The target is a bacterial SnoaL-like domain-containing protein: MMTIPEPIRRFVEATNAGDTDAFLDTFADDAFLSDWGRDFHGRGQIARWNQSDNIGVKSNLRIVRIAAAEGTYRVRIAVKGKGFNGEGDMTFTLDGDRIASLVIA

The starting design was a 78-residue minibinder: HRLTANELAKVIVAVAAPYGTPEVRREMIRAVEDGDLRELMKIIGRELGFGKNKIASLIAEKYPEYVDDYYRIISRIS

Folding the sequences together gives this model.
Amino acid sequence: MMTIPEPIRRFVEATNAGDTDAFLDTFADDAFLSDWGRDFHGRGQIARWNQSDNIGVKSNLRIVRIAAAEGTYRVRIAVKGKGFNGEGDMTFTLDGDRIASLVIA
Amino acid sequence: HRLTANELAKVIVAVAAPYGTPEVRREMIRAVEDGDLRELMKIIGRELGFGKNKIASLIAEKYPEYVDDYYRIISRIS
Repeated sequence: MMTIPEPIRRFVEATNAGDTDAFLDTFADDAFLSDWGRDFHGRGQIARWNQSDNIGVKSNLRIVRIAAAEGTYRVRIAVKGKGFNGEGDMTFTLDGDRIASLVIA
Repeated sequence: HRLTANELAKVIVAVAAPYGTPEVRREMIRAVEDGDLRELMKIIGRELGFGKNKIASLIAEKYPEYVDDYYRIISRIS
């Protein structure tokens, strides 16, 4: 089992803490996020996604497994809410200690 | 009773339609008639700004009994 990259760990922790500032800080200034074809460029647009679909709906995330290949990290995430559990894939690329891109499937 | 994908699509329209214009509602209805749940989700995301988790929260609020069906079905078409 491979070690969880620090920016990915901080992303999960900030989400679960409801800490929007810490959440945004995990992304590079020009980061890209895609959620089922909804594209968000830069921290400002990613903040809108965070409010609509992440911290703003009180998502709770747990890493189920992680696999790395050629600078890409495919992470299986369990998402919990009131009365439900779901799982989905989040694919990260990193730029240093920050997230360069996140694609949510 | 577990929902089918088509029954779930109707639940999704029920929670999302109040936020749409008449034109957006027609697009959503057409996607349901075509049996295209993925297209329905894309219309809602594009036109209303609601992603998968926002829709989940709306379902949990109004139709909590269908939240498990939502995640089960959505995870299969991801």

The site was mostly loops, with two aromatic landmarks on the target: Trp36, met by the binder's Met41, Lys52, Ile74 and Ile77, and Phe84, met by its Val67 and Tyr71. The start of binder helix 4 and the loop before it formed hydrogen bonds with the target's Asp53 and Arg38. All structures here were predicted, and every verdict on binding was computed from them rather than measured.

## Round 1: positions 54 and 74

Changing lysine 54 to methionine and isoleucine 74 to arginine gave a variant predicted to bind less strongly than the start. Binder Lys54 had bonded through its backbone to target Asp53, while Ile74 lay against the target's Trp36. A charge may have suited that hydrophobic contact poorly, but the variant could not be placed reliably, and neither replacement can be singled out.

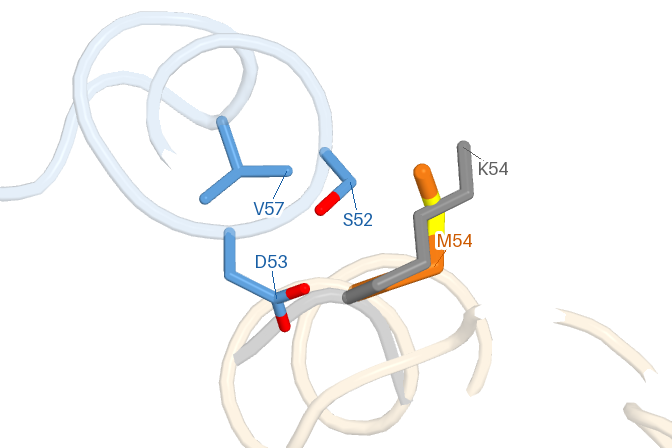
Lysine 54 (gray) to methionine (orange), overlaid on the earlier pose, with target Ser52, Asp53 and Val57 in blue. Only one of the repeated predictions is pictured each time, with dashes for its possible hydrogen bonds; the text follows the consensus of the predictions, so the two can differ.

## Round 2: position 71

In the model, tyrosine 71 to asparagine appeared to improve binding. On helix 5, the tyrosine had rested against target Phe84, Asn85 and Gly86. Asparagine still touched Phe84 and hydrogen-bonded to the target backbone at Gly83 and Asn85, suggesting that a small amide suited this loop's exposed peptide groups. The replacement was kept.

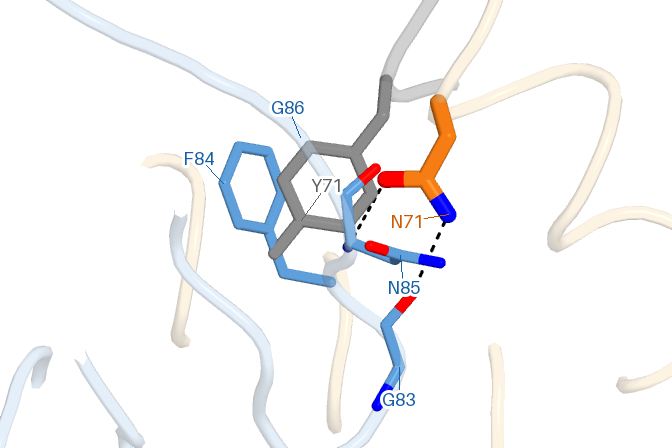
Tyrosine 71 to asparagine, beside target Gly83, Phe84, Asn85 and Gly86.

## Round 3: positions 50 and 75

Predicted binding after phenylalanine 50 to tyrosine and serine 75 to threonine was better than that of the best design so far. Either ring at loop position 50 only grazed the target. Ser75 had lacked a stable partner, whereas threonine, with its extra methyl, nestled against target Glu87 and hydrogen-bonded to its backbone. The two effects were not separated, and both replacements were carried forward.

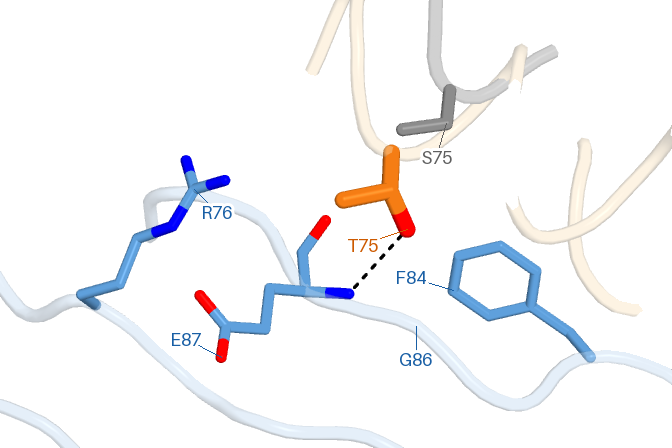
Serine 75 to threonine, with target Arg76, Phe84, Gly86 and Glu87.

## Round 4: position 42

The lysine 42 to leucine variant was expected to bind less strongly than the best design so far. Both side chains reached target Trp36 from helix 3, and binder Asn53 gained a contact with target Phe84, so the contacts did not explain the decline. Lysine stayed.

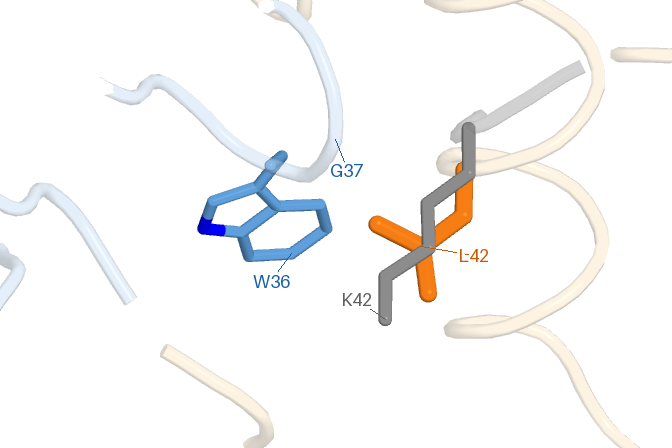
Lysine 42 to leucine, near target Trp36 and Gly37.

## Round 5: positions 21 and 42

Threonine 21 to serine with lysine 42 to leucine left the modelled binder far better at binding. Leu42 again met target Trp36. Binder Asn53 gained hydrogen bonds to the target's Asp53 side chain and Phe84 backbone, while the binder's Gly49 and Gly51 lost their backbone bonds and Lys52 lost a salt bridge to target Asp35.

Only Ser21 distinguished this variant from the previous one, yet it had no lasting target contact, so its effect was presumably indirect. This became the best design so far.

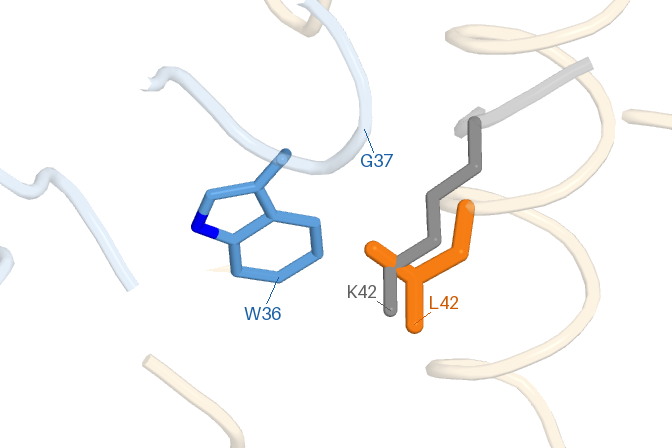
Lysine 42 to leucine in the paired variant, near target Trp36 and Gly37.

## Round 6: positions 42 and 75

Computed binding after leucine 42 to threonine and threonine 75 to arginine was far worse. Thr42, perhaps too short, lost target Trp36. Arg75 gave up the hydrogen bonds to target Arg76 and Glu87, merely brushing the nearby loop. The binder shifted, and neither replacement was kept.

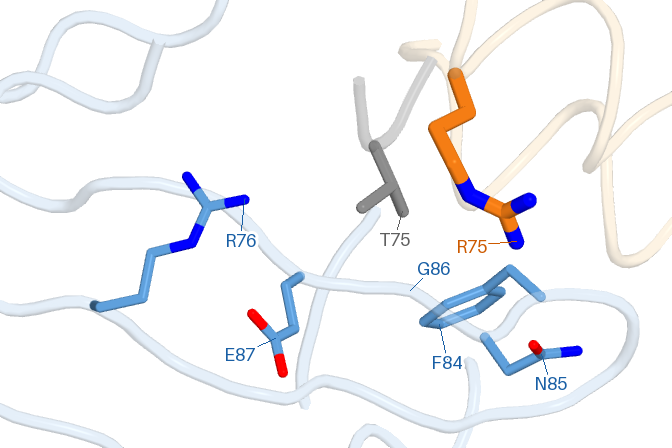
Threonine 75 to arginine, with target Arg76, Asn85, Gly86 and Glu87.

## Round 7: position 75

With threonine 75 to phenylalanine alone, the variant was predicted to bind far less strongly than the best design so far. The ring found target Phe84, but the bonds to target Arg76 and Glu87 vanished. Hydrophobic contact apparently could not stand in for a small side chain with a hydroxyl, and threonine remained.

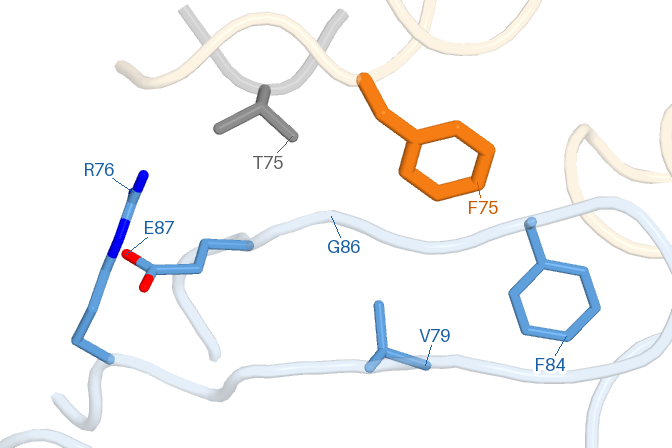
Threonine 75 to phenylalanine, with target Arg76, Phe84 and Glu87.

## Round 8: position 50

Returning tyrosine 50 to phenylalanine appeared to make binding far worse in the model. Both rings only skimmed the target, so direct contacts did not reveal why the hydroxyl mattered. Elsewhere, binder Leu42 lost target Trp36, and binder Lys52 lost target Phe84. Tyrosine was retained.

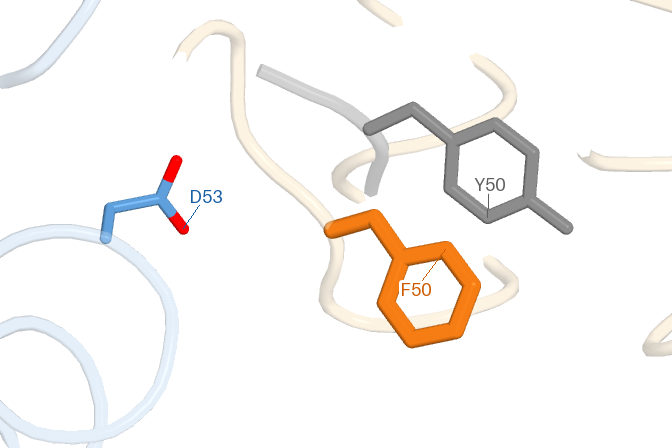
Tyrosine 50 to phenylalanine, near target Asp53.

## Round 9: positions 41 and 78

After methionine 41 to leucine and serine 78 to leucine, predicted binding fell far below that of the best design so far. Branched Leu41 failed to hold target Trp36 as the flexible methionine had. At the binder's tail, Leu78 met that ring instead and lost the backbone bond to target Arg76. The binder moved, and the pair was dropped.

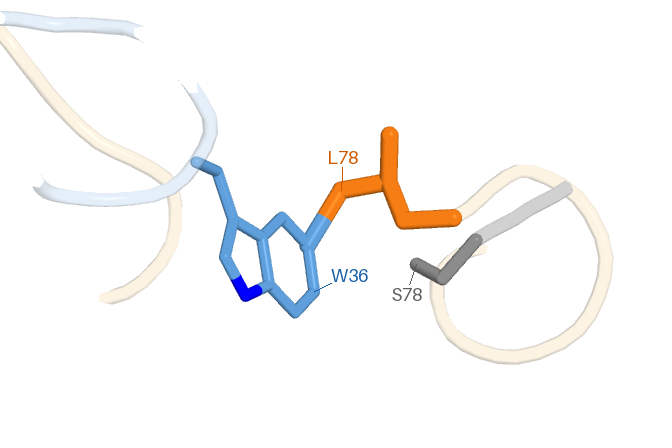
Serine 78 to leucine beside target Trp36, with the old binder overlaid on the new pose.

## Round 10: position 70

The tyrosine 70 to phenylalanine variant was computed to bind far less strongly. Tyr70, on helix 5, had leaned on target Phe84; without its hydroxyl, that contact disappeared and the binder repositioned. The hydroxyl had shown no bond to the target, so it may have helped orient the ring. Tyrosine stayed.

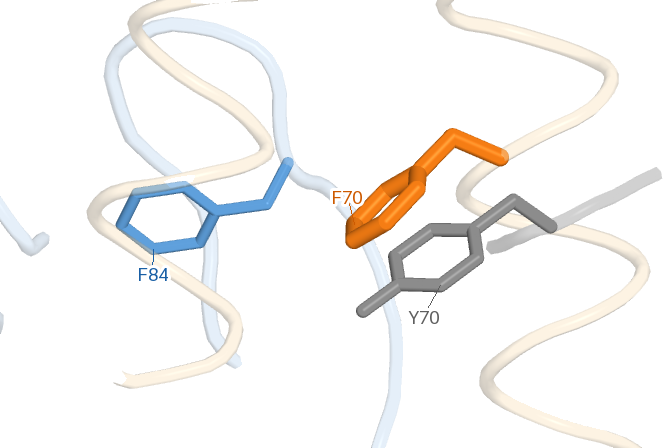
Tyrosine 70 to phenylalanine, near target Phe84.

## Round 11: positions 38 and 78

In the model, arginine 38 to tryptophan and serine 78 to aspartate left the binder far worse at binding. Both new residues touched target Trp36 in an altered pose, but binder Leu42 lost that ring and the tail released target Arg76. Extra bulk on helix 3 or charge at the tail could have been responsible. Neither was kept.

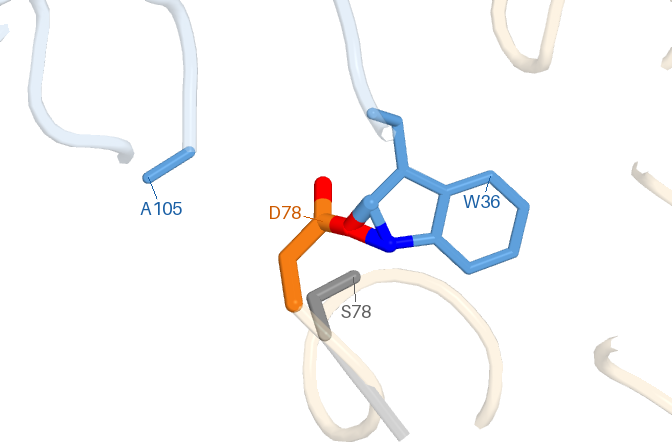
Serine 78 to aspartate beside target Trp36, with the old binder overlaid on the new pose.

## Round 12: positions 42 and 52

Expected binding after leucine 42 to phenylalanine and lysine 52 to glutamate was far worse than that of the best design so far. The binder slid, and Phe42 made no consistent contact. Lys52 had spanned target Trp36 and Phe84, whereas the shorter glutamate only grazed target Asp53, possibly repelled by the nearby aspartates. Both replacements were discarded.

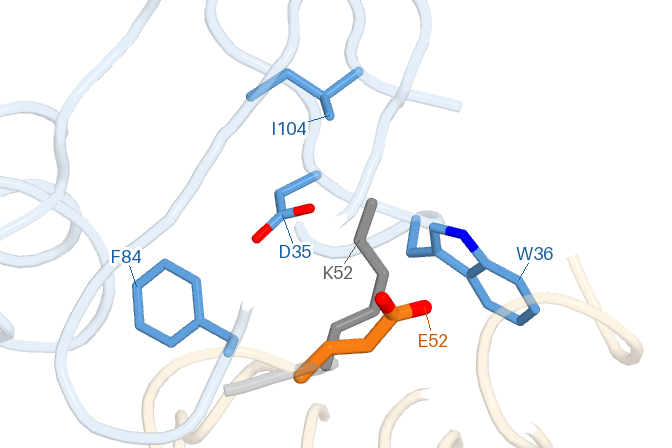
Lysine 52 to glutamate, with target Asp35, Trp36, Phe84 and Ile104.

## Round 13: positions 53 and 77

Asparagine 53 to lysine with isoleucine 77 to methionine gave a variant predicted to bind far less strongly. Met77 still touched target Trp36. Lys53 reached target Val57 and Ser59 but lost asparagine's hydrogen bonds to the target's Asp53 side chain and Phe84 backbone. An amide can both donate and accept hydrogen bonds, which may have suited this spot better. The pair was set aside.

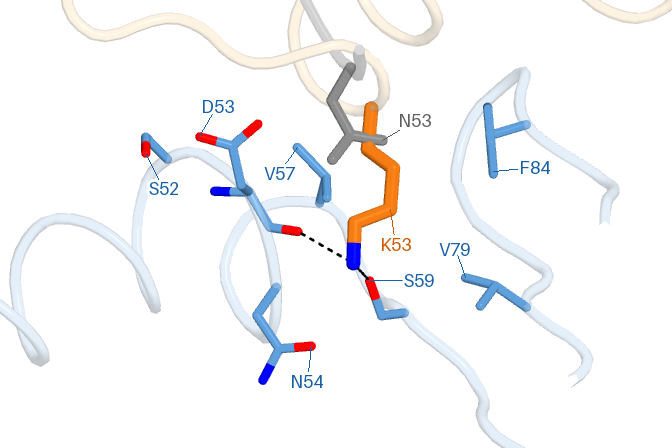
Asparagine 53 to lysine, with target Asp53, Val57, Ser59 and Phe84.

## Round 14: positions 50 and 78

Tyrosine 50 to histidine and serine 78 to threonine appeared to leave modelled binding far worse. His50, like tyrosine, hardly met the target. Thr78 touched target Trp36 and bonded to the backbone of target Glu87, but lost the link to target Arg76. Either replacement could have caused the drop, and neither went forward.

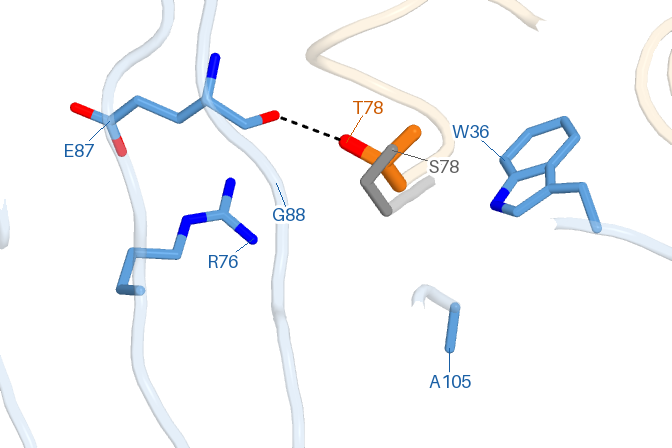
Serine 78 to threonine, with target Trp36, Arg76 and Glu87.

## Round 15: positions 71 and 75

Predicted binding after asparagine 71 to glutamate and threonine 75 to serine was roughly on par with the best design so far. Glu71 preserved the bond to the backbone of target Asn85 and added one to its side chain. Ser75 maintained threonine's links to target Arg76 and Glu87, suggesting that a hydroxyl without the methyl sufficed in this setting. The existing design was retained.

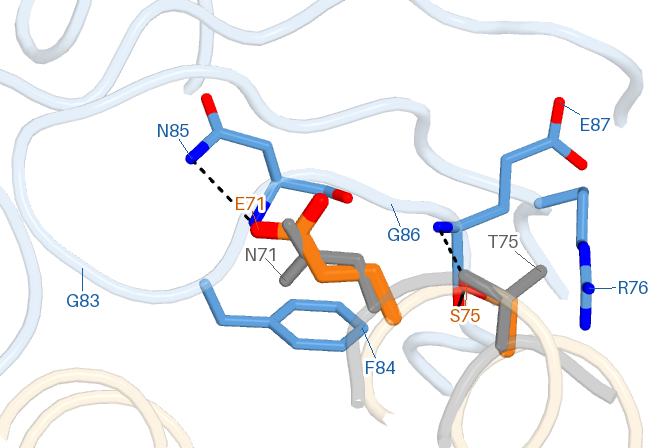
Threonine 75 to serine and asparagine 71 to glutamate, with target Arg76, Phe84, Asn85 and Glu87.

## Round 16: position 38

The arginine 38 to lysine variant was expected to bind far less strongly. Binder Arg38 had lain against target Trp36, which lysine scarcely reached as the pose changed. Since the charge was preserved, arginine's length or flat guanidinium group probably mattered. Arginine stayed.

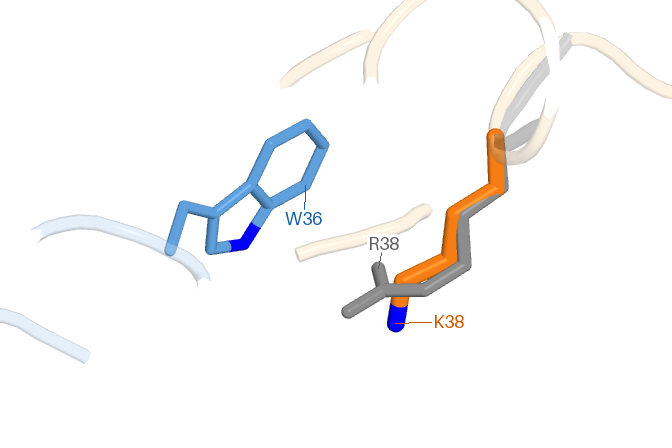
Arginine 38 to lysine beside target Trp36, with the old binder overlaid on the new pose.

## What the predictions favor

The best design overall came from round 5: HRLTANELAKVIVAVAAPYGSPEVRREMIRAVEDGDLRELMLIIGRELGYGKNKIASLIAEKYPEYVDDYNRIITRIS

It carried Ser21, Leu42, Tyr50, Asn71 and Thr75, and was predicted to bind far better than the start, with a confidently modelled interface.

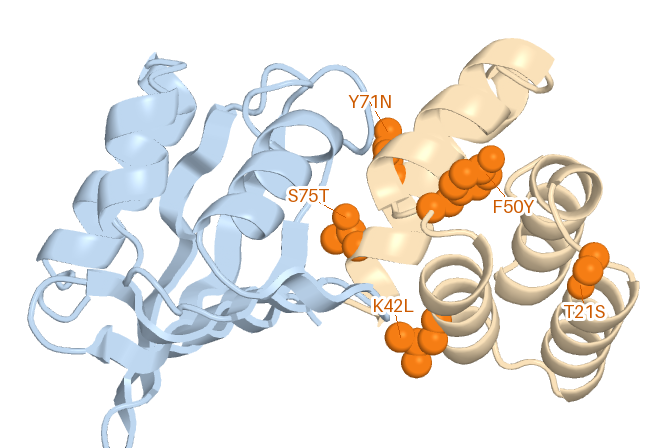
The final complex, with the target pale blue, the binder pale orange and side chains that differ from the start as orange spheres.

The predictions favor a binder that covers both of the target's aromatic landmarks. Binder Arg38, Met41, Leu42 and Ile77 surrounded target Trp36 with long or aliphatic side chains, although leucine was favored only alongside Ser21. Binder Tyr70 and Ile74 offered hydrophobic surface to target Phe84, and the long chain of Lys52 bridged the two rings.

Around these, the models favor hydrogen bonds to the target's backbone: an amide at binder position 53, a polar residue at 71, and a small hydroxyl-bearing one at 75. Serine at 78 was the only residue tried there that held the backbone link to target Arg76.

They argue against bulky residues at binder position 75 and, less certainly because these came in pairs, glutamate at 52 or lysine at 53. Even mild-looking replacements deserve caution: removing the hydroxyl from the binder's Tyr50 or Tyr70, or exchanging its Arg38 for lysine, each sharply weakened predicted binding.